Tuning a minibinder against a bacterial rhodanese-related sulfurtransferase

The target, a bacterial rhodanese-related sulfurtransferase or one domain of it: MKSISRDDLKQMNETEHEDFVLINVLPRNAFNREHIRTSINVPVEEPSFLEQVEAVAGSKDRKLVVYCANFDCDASPKAAKKLEDAGFTEVYDYEGGTEDWFSRKRAA

The starting binder, 65 residues long: NNLSERESERIREERELRFLRRKIKETFMKYLYYKYEVGDPKLAEFFKDVTGKYKNDFLEFKKLQ

Predicted complex (target, then binder):
Amino acid sequence: MKSISRDDLKQMNETEHEDFVLINVLPRNAFNREHIRTSINVPVEEPSFLEQVEAVAGSKDRKLVVYCANFDCDASPKAAKKLEDAGFTEVYDYEGGTEDWFSRKRAA
Amino acid sequence: NNLSERESERIREERELRFLRRKIKETFMKYLYYKYEVGDPKLAEFFKDVTGKYKNDFLEFKKLQ
């Protein structure tokens, strides 16, 4: 499983929006409460999770970044594993999640 | 210098707004495709929802401008 840092994701959002899809894998109510702007919501527990991700990606070679709430959240590594097992070749886990993204002091 | 940093921030914000506008259009076209060409109501509703989410992000970002 590949991981991606906050700084790497920030740079990708600023320079390469069209080259990847950013996916929040939490339930809808958590997504609605707080999410990274430009991401979409495909909950990992959704029965059609793989079908929905493939439809939005357009191919299994599309770069995907999955994330959830914070470094302790299990939803994004679970989602990354499901995608890799289904043949997606460019899956990254943003392990820091929304907590890290919205940190006022980037670590505090 | 502060003017260069402000210009860089403005460029980044404009790129994000442009991205959101493009995604609204692209995902709405996907909604139409799955609704009318494929006839898959679950994927059609998924793309309708994704379009709505990008629209909300666009509107919220515009309010902060």
């Amino acid at each position: 499983m590949k991981s991606i840092s906050r700084d790497d994701l920030k740079q990708m959002n600023e320079t390469e929006h069209e080259d990847f899809v950013l996916i929040n894998v939490l339930p809808r109510n958590a997504f609605n409460r707080e999410h990274i702007r430009t991401s979409i919501n495909v909950p990992v527990e959704e029965p059609s999770f793989l079908e929905q991700v493939e439809a939005v990606a357009g191919s299994k070679d599309r770069k995907l970044v999955v994330y959830c709430a914070n470094f302790d959240c299990d939803a994004s590594p679970k989602a990354a594993k499901k995608l890799e097992d289904a043949g997606f070749t460019e899956v990254y886990d943003y392990e820091g999640g929304t907590e890290d993204w919205f940190s006022r002091k980037r670590a505090a | 210098n502060n003017l260069s940093e402000r210009e860089s921030e403005r460029i980044r914000e404009e790129r994000e707004l442009r991205f959101l506008r493009r995604k609204i259009k692209e995902t709405f076209m996907k909604y139409l495709y799955y609704k009318y060409e494929v006839g898959d109501p679950k994927l059609a509703e998924f793309f309708k929802d994704v379009t709505g989410k990008y629209k909300n992000d666009f509107l919220e970002f515009k309010k902060l401008q």

The site centres on target residues H35 to V42, a loop running into a strand. Around them lie target E14, H17 and E18, a helix bearing R28 and F31, and another bearing E51, Q52, A55 and V56. The binder meets this surface with two helices.

Nothing here is measured: the structures are models, and each effect on binding is a computed judgement of the modelled interface. Every design is made from, and compared with, the best one so far, called the template. All mutations are in the binder, and target residues are identified as such.

1. What happens with F46->N, in the binder's second helix? Result: a large predicted loss. In the template, the phenyl ring rests against target V42 and Q52. With asparagine, the model finds no reliable placement for the binder. A short polar amide probably cannot replace the ring's broad nonpolar surface.

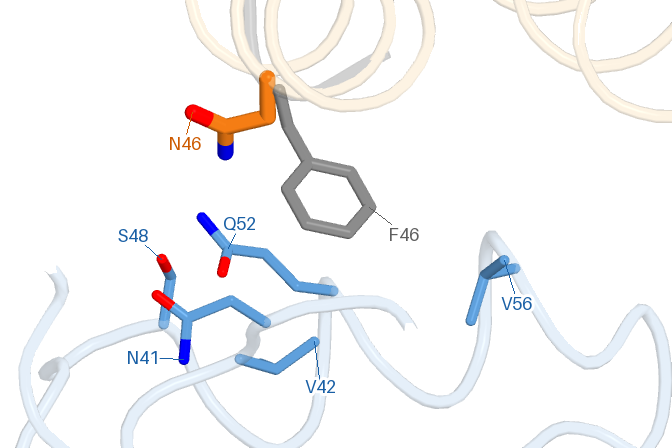
F46->N overlaid on the template's pose near target V42, Q52 and V56, with the old side chain gray, the new one orange and target residues blue. Each close-up shows one of several predicted models, with close polar atoms joined by dashes; only those that persist from model to model count as bonds in the text.

2. How does the first helix take F19->S together with R22->M? Result: computed binding goes down sharply. F19 lies against target H17 and T38, while R22 forms a salt bridge with target E18. The mutant's position is uncertain. Losing the ring, the charge or both could be responsible.

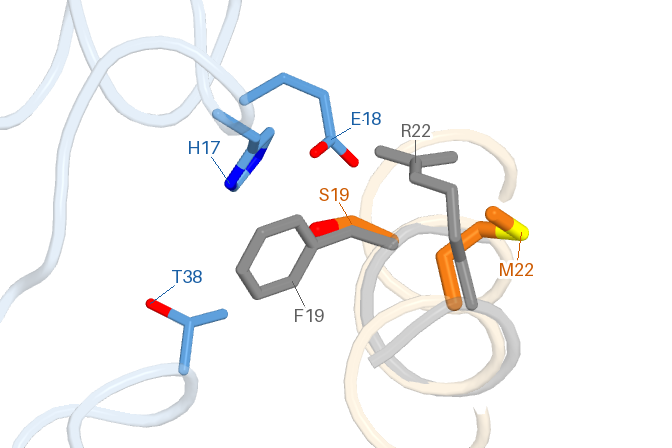
F19->S and R22->M overlaid on the template's pose, beside target H17, E18 and T38.

3. What about K30->S in the first helix with L43->F in the second? Result: a far poorer predicted binder. K30 donates a hydrogen bond to the backbone of target A55, and L43 fits against target E51, Q52 and A55. No dependable complex emerges after the change. Serine may be too short to reach that backbone, and phenylalanine too bulky for leucine's place.

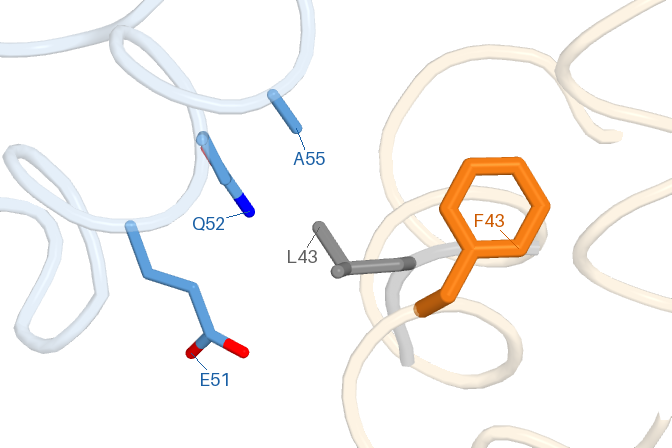
L43->F superimposed on the template's pose, with target E51, Q52 and A55.

4. Suppose L43->F comes with F19->A instead? Result: again a large predicted loss. Alanine removes the ring that meets target H17 and T38, phenylalanine enlarges the side chain facing the target helix around Q52, and the binder cannot be placed with confidence. L43->F is common to both losses, but it is not tested alone, so the blame remains open.

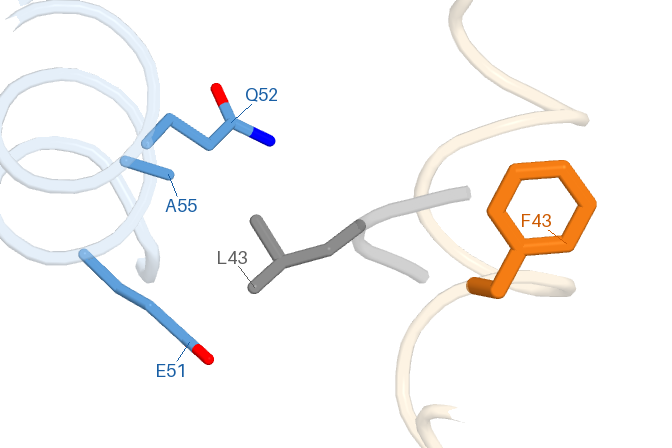
L43->F set onto the template's pose, facing target E51, Q52 and A55.

5. What do K30->F and F47->Y do together? Result: the design is predicted to bind far worse. In the template, F47 touches target A55 and V56, beside the backbone hydrogen bond from K30. The mutant has no trustworthy bound arrangement. Phenylalanine cannot donate lysine's bond, and tyrosine may push a hydroxyl into a nonpolar contact.

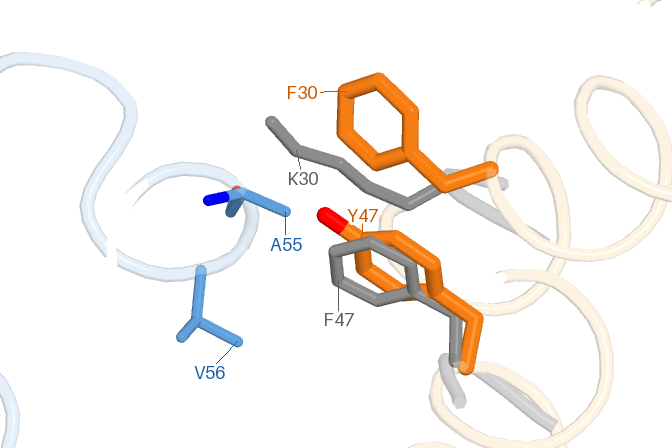
F47->Y and K30->F with target A55 and V56.

6. How does L20->Y fare alongside F46->Q? Result: computed binding falls steeply. L20 ordinarily touches target T38, and F46 covers target V42 and Q52; the new contacts are too uncertain to read. Design 1 suggests that an amide at 46 could be enough to explain this, leaving the effect of tyrosine at 20 unknown.

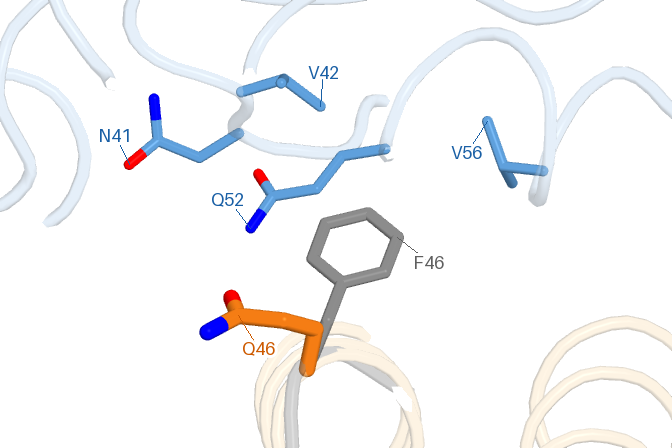
F46->Q overlaid on the template's pose, among target N41, V42, Q52 and V56.

7. And F46->H alone, exchanging one ring for another? Result: it is predicted to impair binding greatly. The packing against target V42 and Q52 gives way to an unresolved complex. Histidine is aromatic, but smaller and more polar than phenylalanine, so a ring as such seems insufficient. The starting design is still the template.

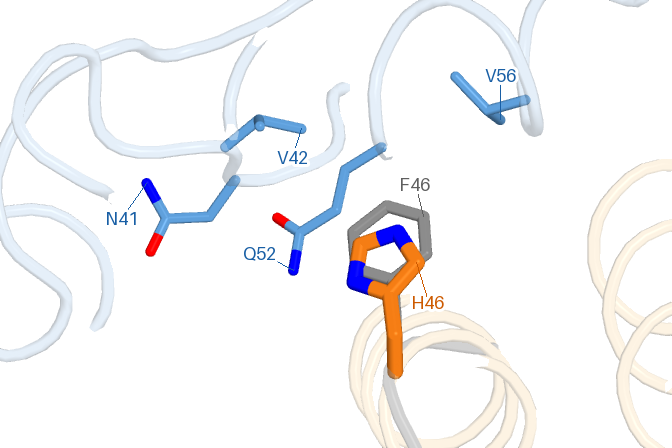
F46->H superimposed on the template's pose, with target N41, V42, Q52 and V56.

8. What follows from Y54->I, in the second helix? Result: a predicted gain, and this becomes the template. Tyrosine lies against target T38 and I40, whereas isoleucine makes no lasting target contact. Elsewhere, L20 and D57 lose their contacts with target T38, but Y34 now meets target A55, F46 reaches target V56, and K30 bonds to that valine's backbone. The local change does not explain the gain; perhaps the binder settles closer to the target helix.

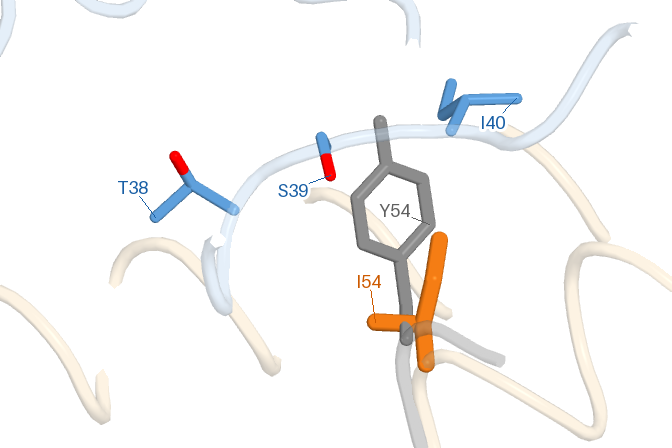
Y54->I beside target T38, S39 and I40.

9. What is the effect of F61->A, near the binder's C-terminus? Result: computed binding is about the same, and the template stays. Phenylalanine touches target R37, and so does alanine. An aromatic ring can pair favorably with arginine, but this one appears to add little.

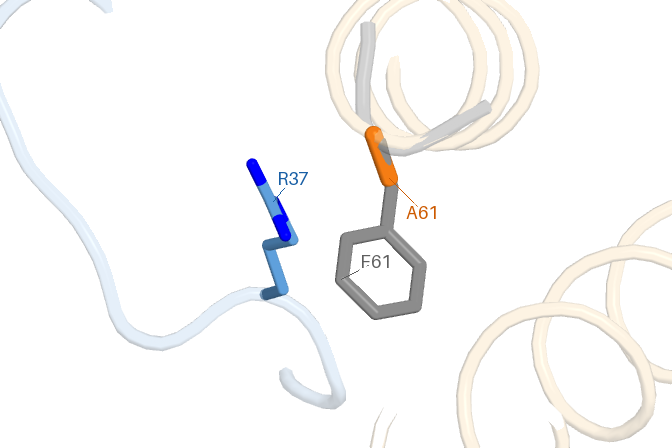
F61->A next to target R37.

10. How does this template respond to K30->F with F47->W? Result: the design is a much poorer predicted binder. Tryptophan still contacts target A55 and V56, but F30 loses lysine's hydrogen bonds to their backbone and finds no stable partner. Y34 and L43 also come away from target A55. As in design 5, the missing donor, a larger ring at 47 or both may disturb the fit.

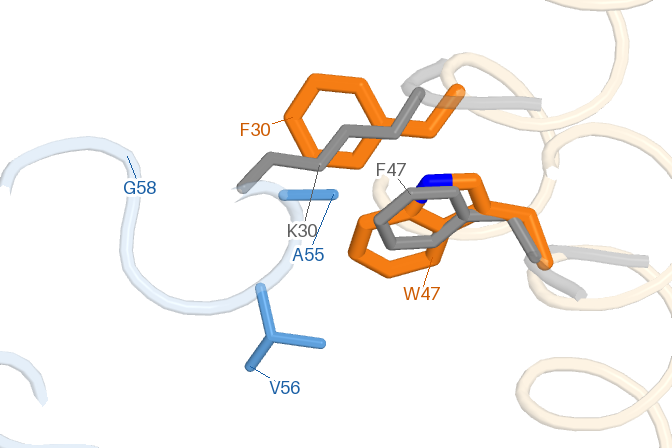
F47->W and K30->F near target A55, V56 and G58.

11. Where does F19->H with F46->V lead? Result: to a large predicted loss. In this template F19 meets target T38, and F46 spans target V42, Q52 and V56. The mutant settles into no convincing position. Valine is nonpolar but may be too short to cover that patch, although histidine at 19 could also account for the loss.

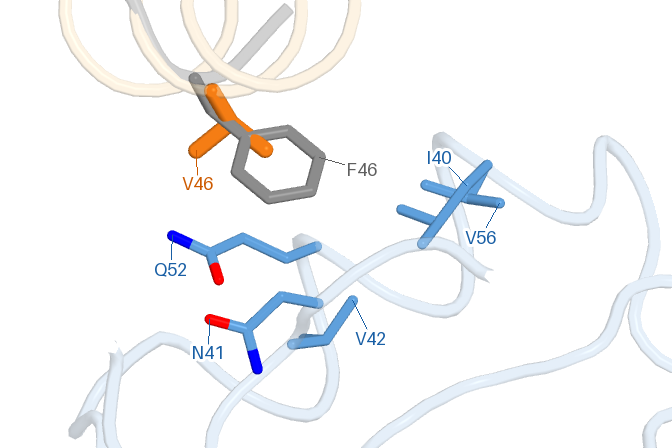
F46->V set onto the template's pose, near target I40, V42, Q52 and V56.

12. What does R12->K do, early in the first helix? Result: predicted binding is essentially unchanged, and the mutation is not kept. Arginine rests against target E14 in the template; lysine forms a salt bridge with it, and L20 regains target T38. Either long, positive side chain seems to suit this acidic neighbor.

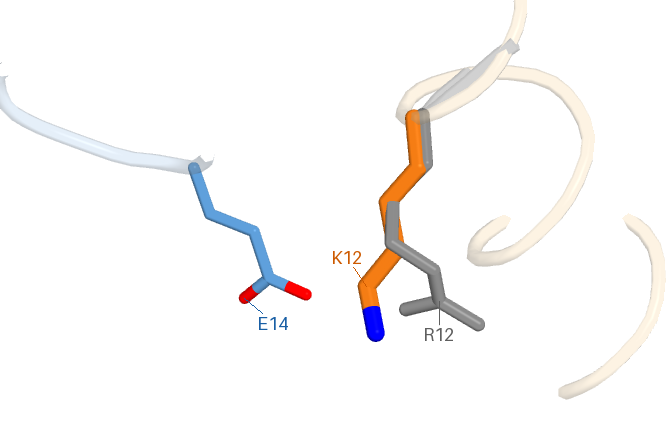
R12->K beside target E14.

13. What if V50->A and F61->D are made together? Result: computed binding goes far down. V50 sits against I40 on the target strand and F61 against target R37, and after the change the binder's placement is unreliable. Since design 9 tolerates losing the ring at 61, suspicion falls on the reduced nonpolar bulk at 50. Aspartate adds a charge that alanine does not, however, so neither mutation is cleared.

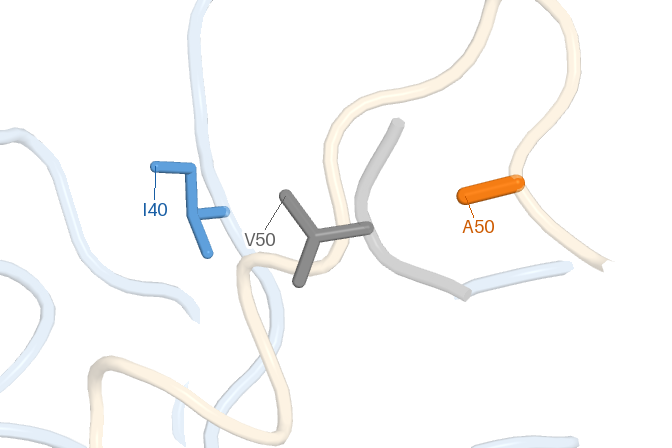
V50->A overlaid on the template's pose, opposite target I40.

14. What comes of K53->Q with I54->Y, which restores the original tyrosine? Result: a better predicted binder, and the new template. K53 lies against target R28 and F31; glutamine keeps the F31 contact, reaches target N41 and hydrogen-bonds to its backbone. Y54 again covers target T38 and I40, and L20 and D57 recover target T38, while K30 loses its backbone bonds. This design differs from the start only by K53->Q, so its advantage over the start belongs to glutamine, plausibly because an amide pairs well with a strand's exposed backbone.

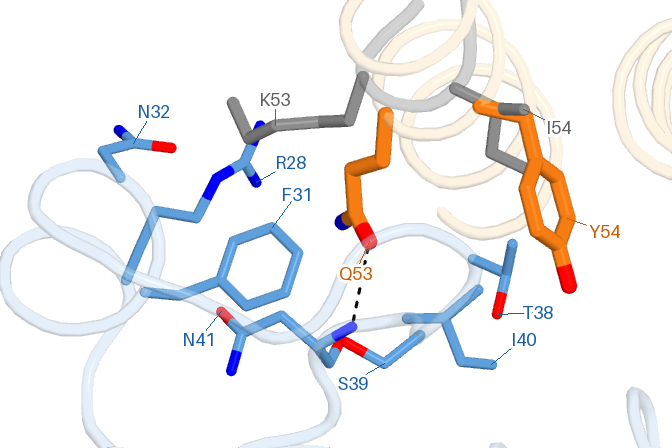
K53->Q and I54->Y among target R28, F31, T38, I40 and N41.

15. How do F19->N and D57->E compare with that template? Result: they are predicted to impair binding severely. N19 trades the ring's packing against target H17, E18 and T38 for a hydrogen bond to the backbone of target N13. E57 retains target H35 and R37 but loses aspartate's bond to the backbone of target T38. The salt bridge from R22 to target E18 also goes, though one forms from R18 to target E16. The new polar contacts apparently cannot make up for what is lost.

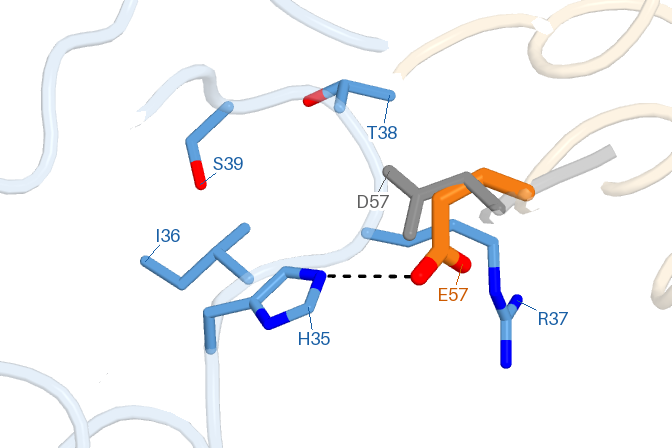
D57->E along the target loop from H35 to S39.

16. What about F19->T combined with Y54->W? Result: the design is predicted to bind much worse. Threonine only grazes target T38, giving up the ring's contacts with target H17 and E18, and R22 again loses its salt bridge. Tryptophan keeps target T38 and I40 and adds a bond to the backbone of target S39, though Q53 no longer packs against target N41. Lost packing at 19 is a likely cause, but the larger ring at 54 may contribute.

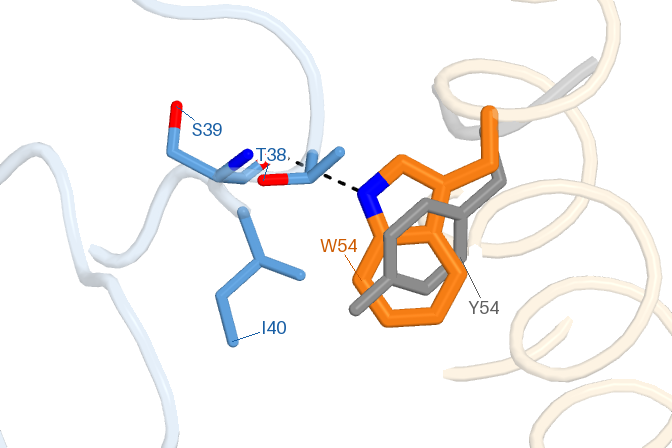
Y54->W with target T38, S39 and I40.

17. What happens when E13->I, in the first helix, accompanies F61->A? Result: computed binding goes up, and both mutations are kept. E13 has no persistent target contact, while I13 just brushes target R37. A61 touches that arginine more lightly than F61 does, and R12 loses its contact with target E14. These contacts do not explain the gain. The neutral outcome of design 9 points toward I13, but that comparison uses a different template.

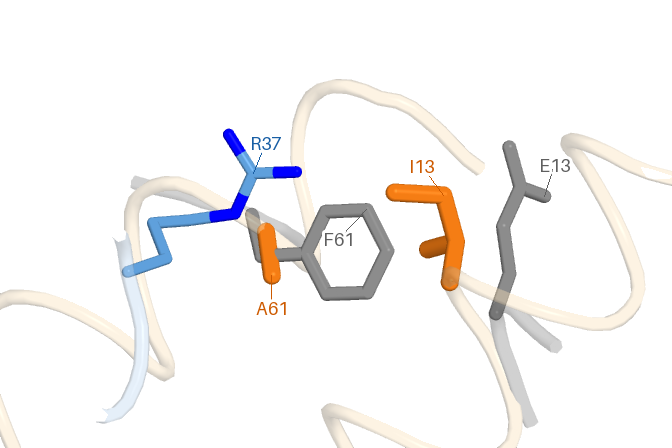
F61->A and E13->I around target R37.

Design 17 is the best of the series and a far better predicted binder than the start, from which it differs by E13->I, K53->Q and F61->A.

Its sequence: NNLSERESERIRIERELRFLRRKIKETFMKYLYYKYEVGDPKLAEFFKDVTGQYKNDFLEAKKLQ

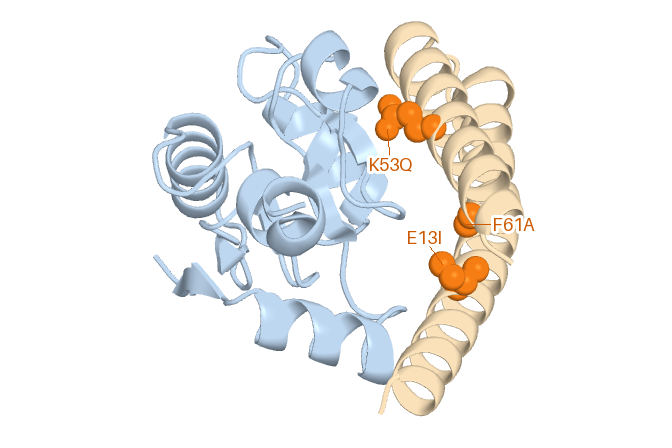
The whole final complex, with the target pale blue, the binder pale orange and the side chains that differ from the start as orange spheres.

What, then, does this target want? The predictions favor nonpolar packing from the binder's second helix: F46 against target V42, Q52 and V56, L43 and F47 around target A55, and V50 against target I40. From the first helix, they favor F19 over target H17 and T38. The case for phenylalanine is firmest at 46, where single mutations isolate it. Every replacement at 19 also accompanies a large predicted loss, but always with a second mutation.

Around this core, the favored design reaches the target's backbone with polar side chains: Q53 to target N41, D57 to target T38 and K30 to target A55. Binder E16 and D49 form salt bridges with target R37 and R28, respectively, though neither is tested. Position 54 is less settled: isoleucine is preferred to tyrosine alongside K53, yet Q53 with Y54 does better still. Position 12 accepts arginine or lysine, and 61 needs no ring, with A61 and I13 favored together.

The predictions argue against small or polar replacements at 19 and 46. On the weaker evidence of paired mutations, they also discourage enlarging 43 or 47, trimming 50, lengthening 57, placing tryptophan at 54 and removing the lysine at 30.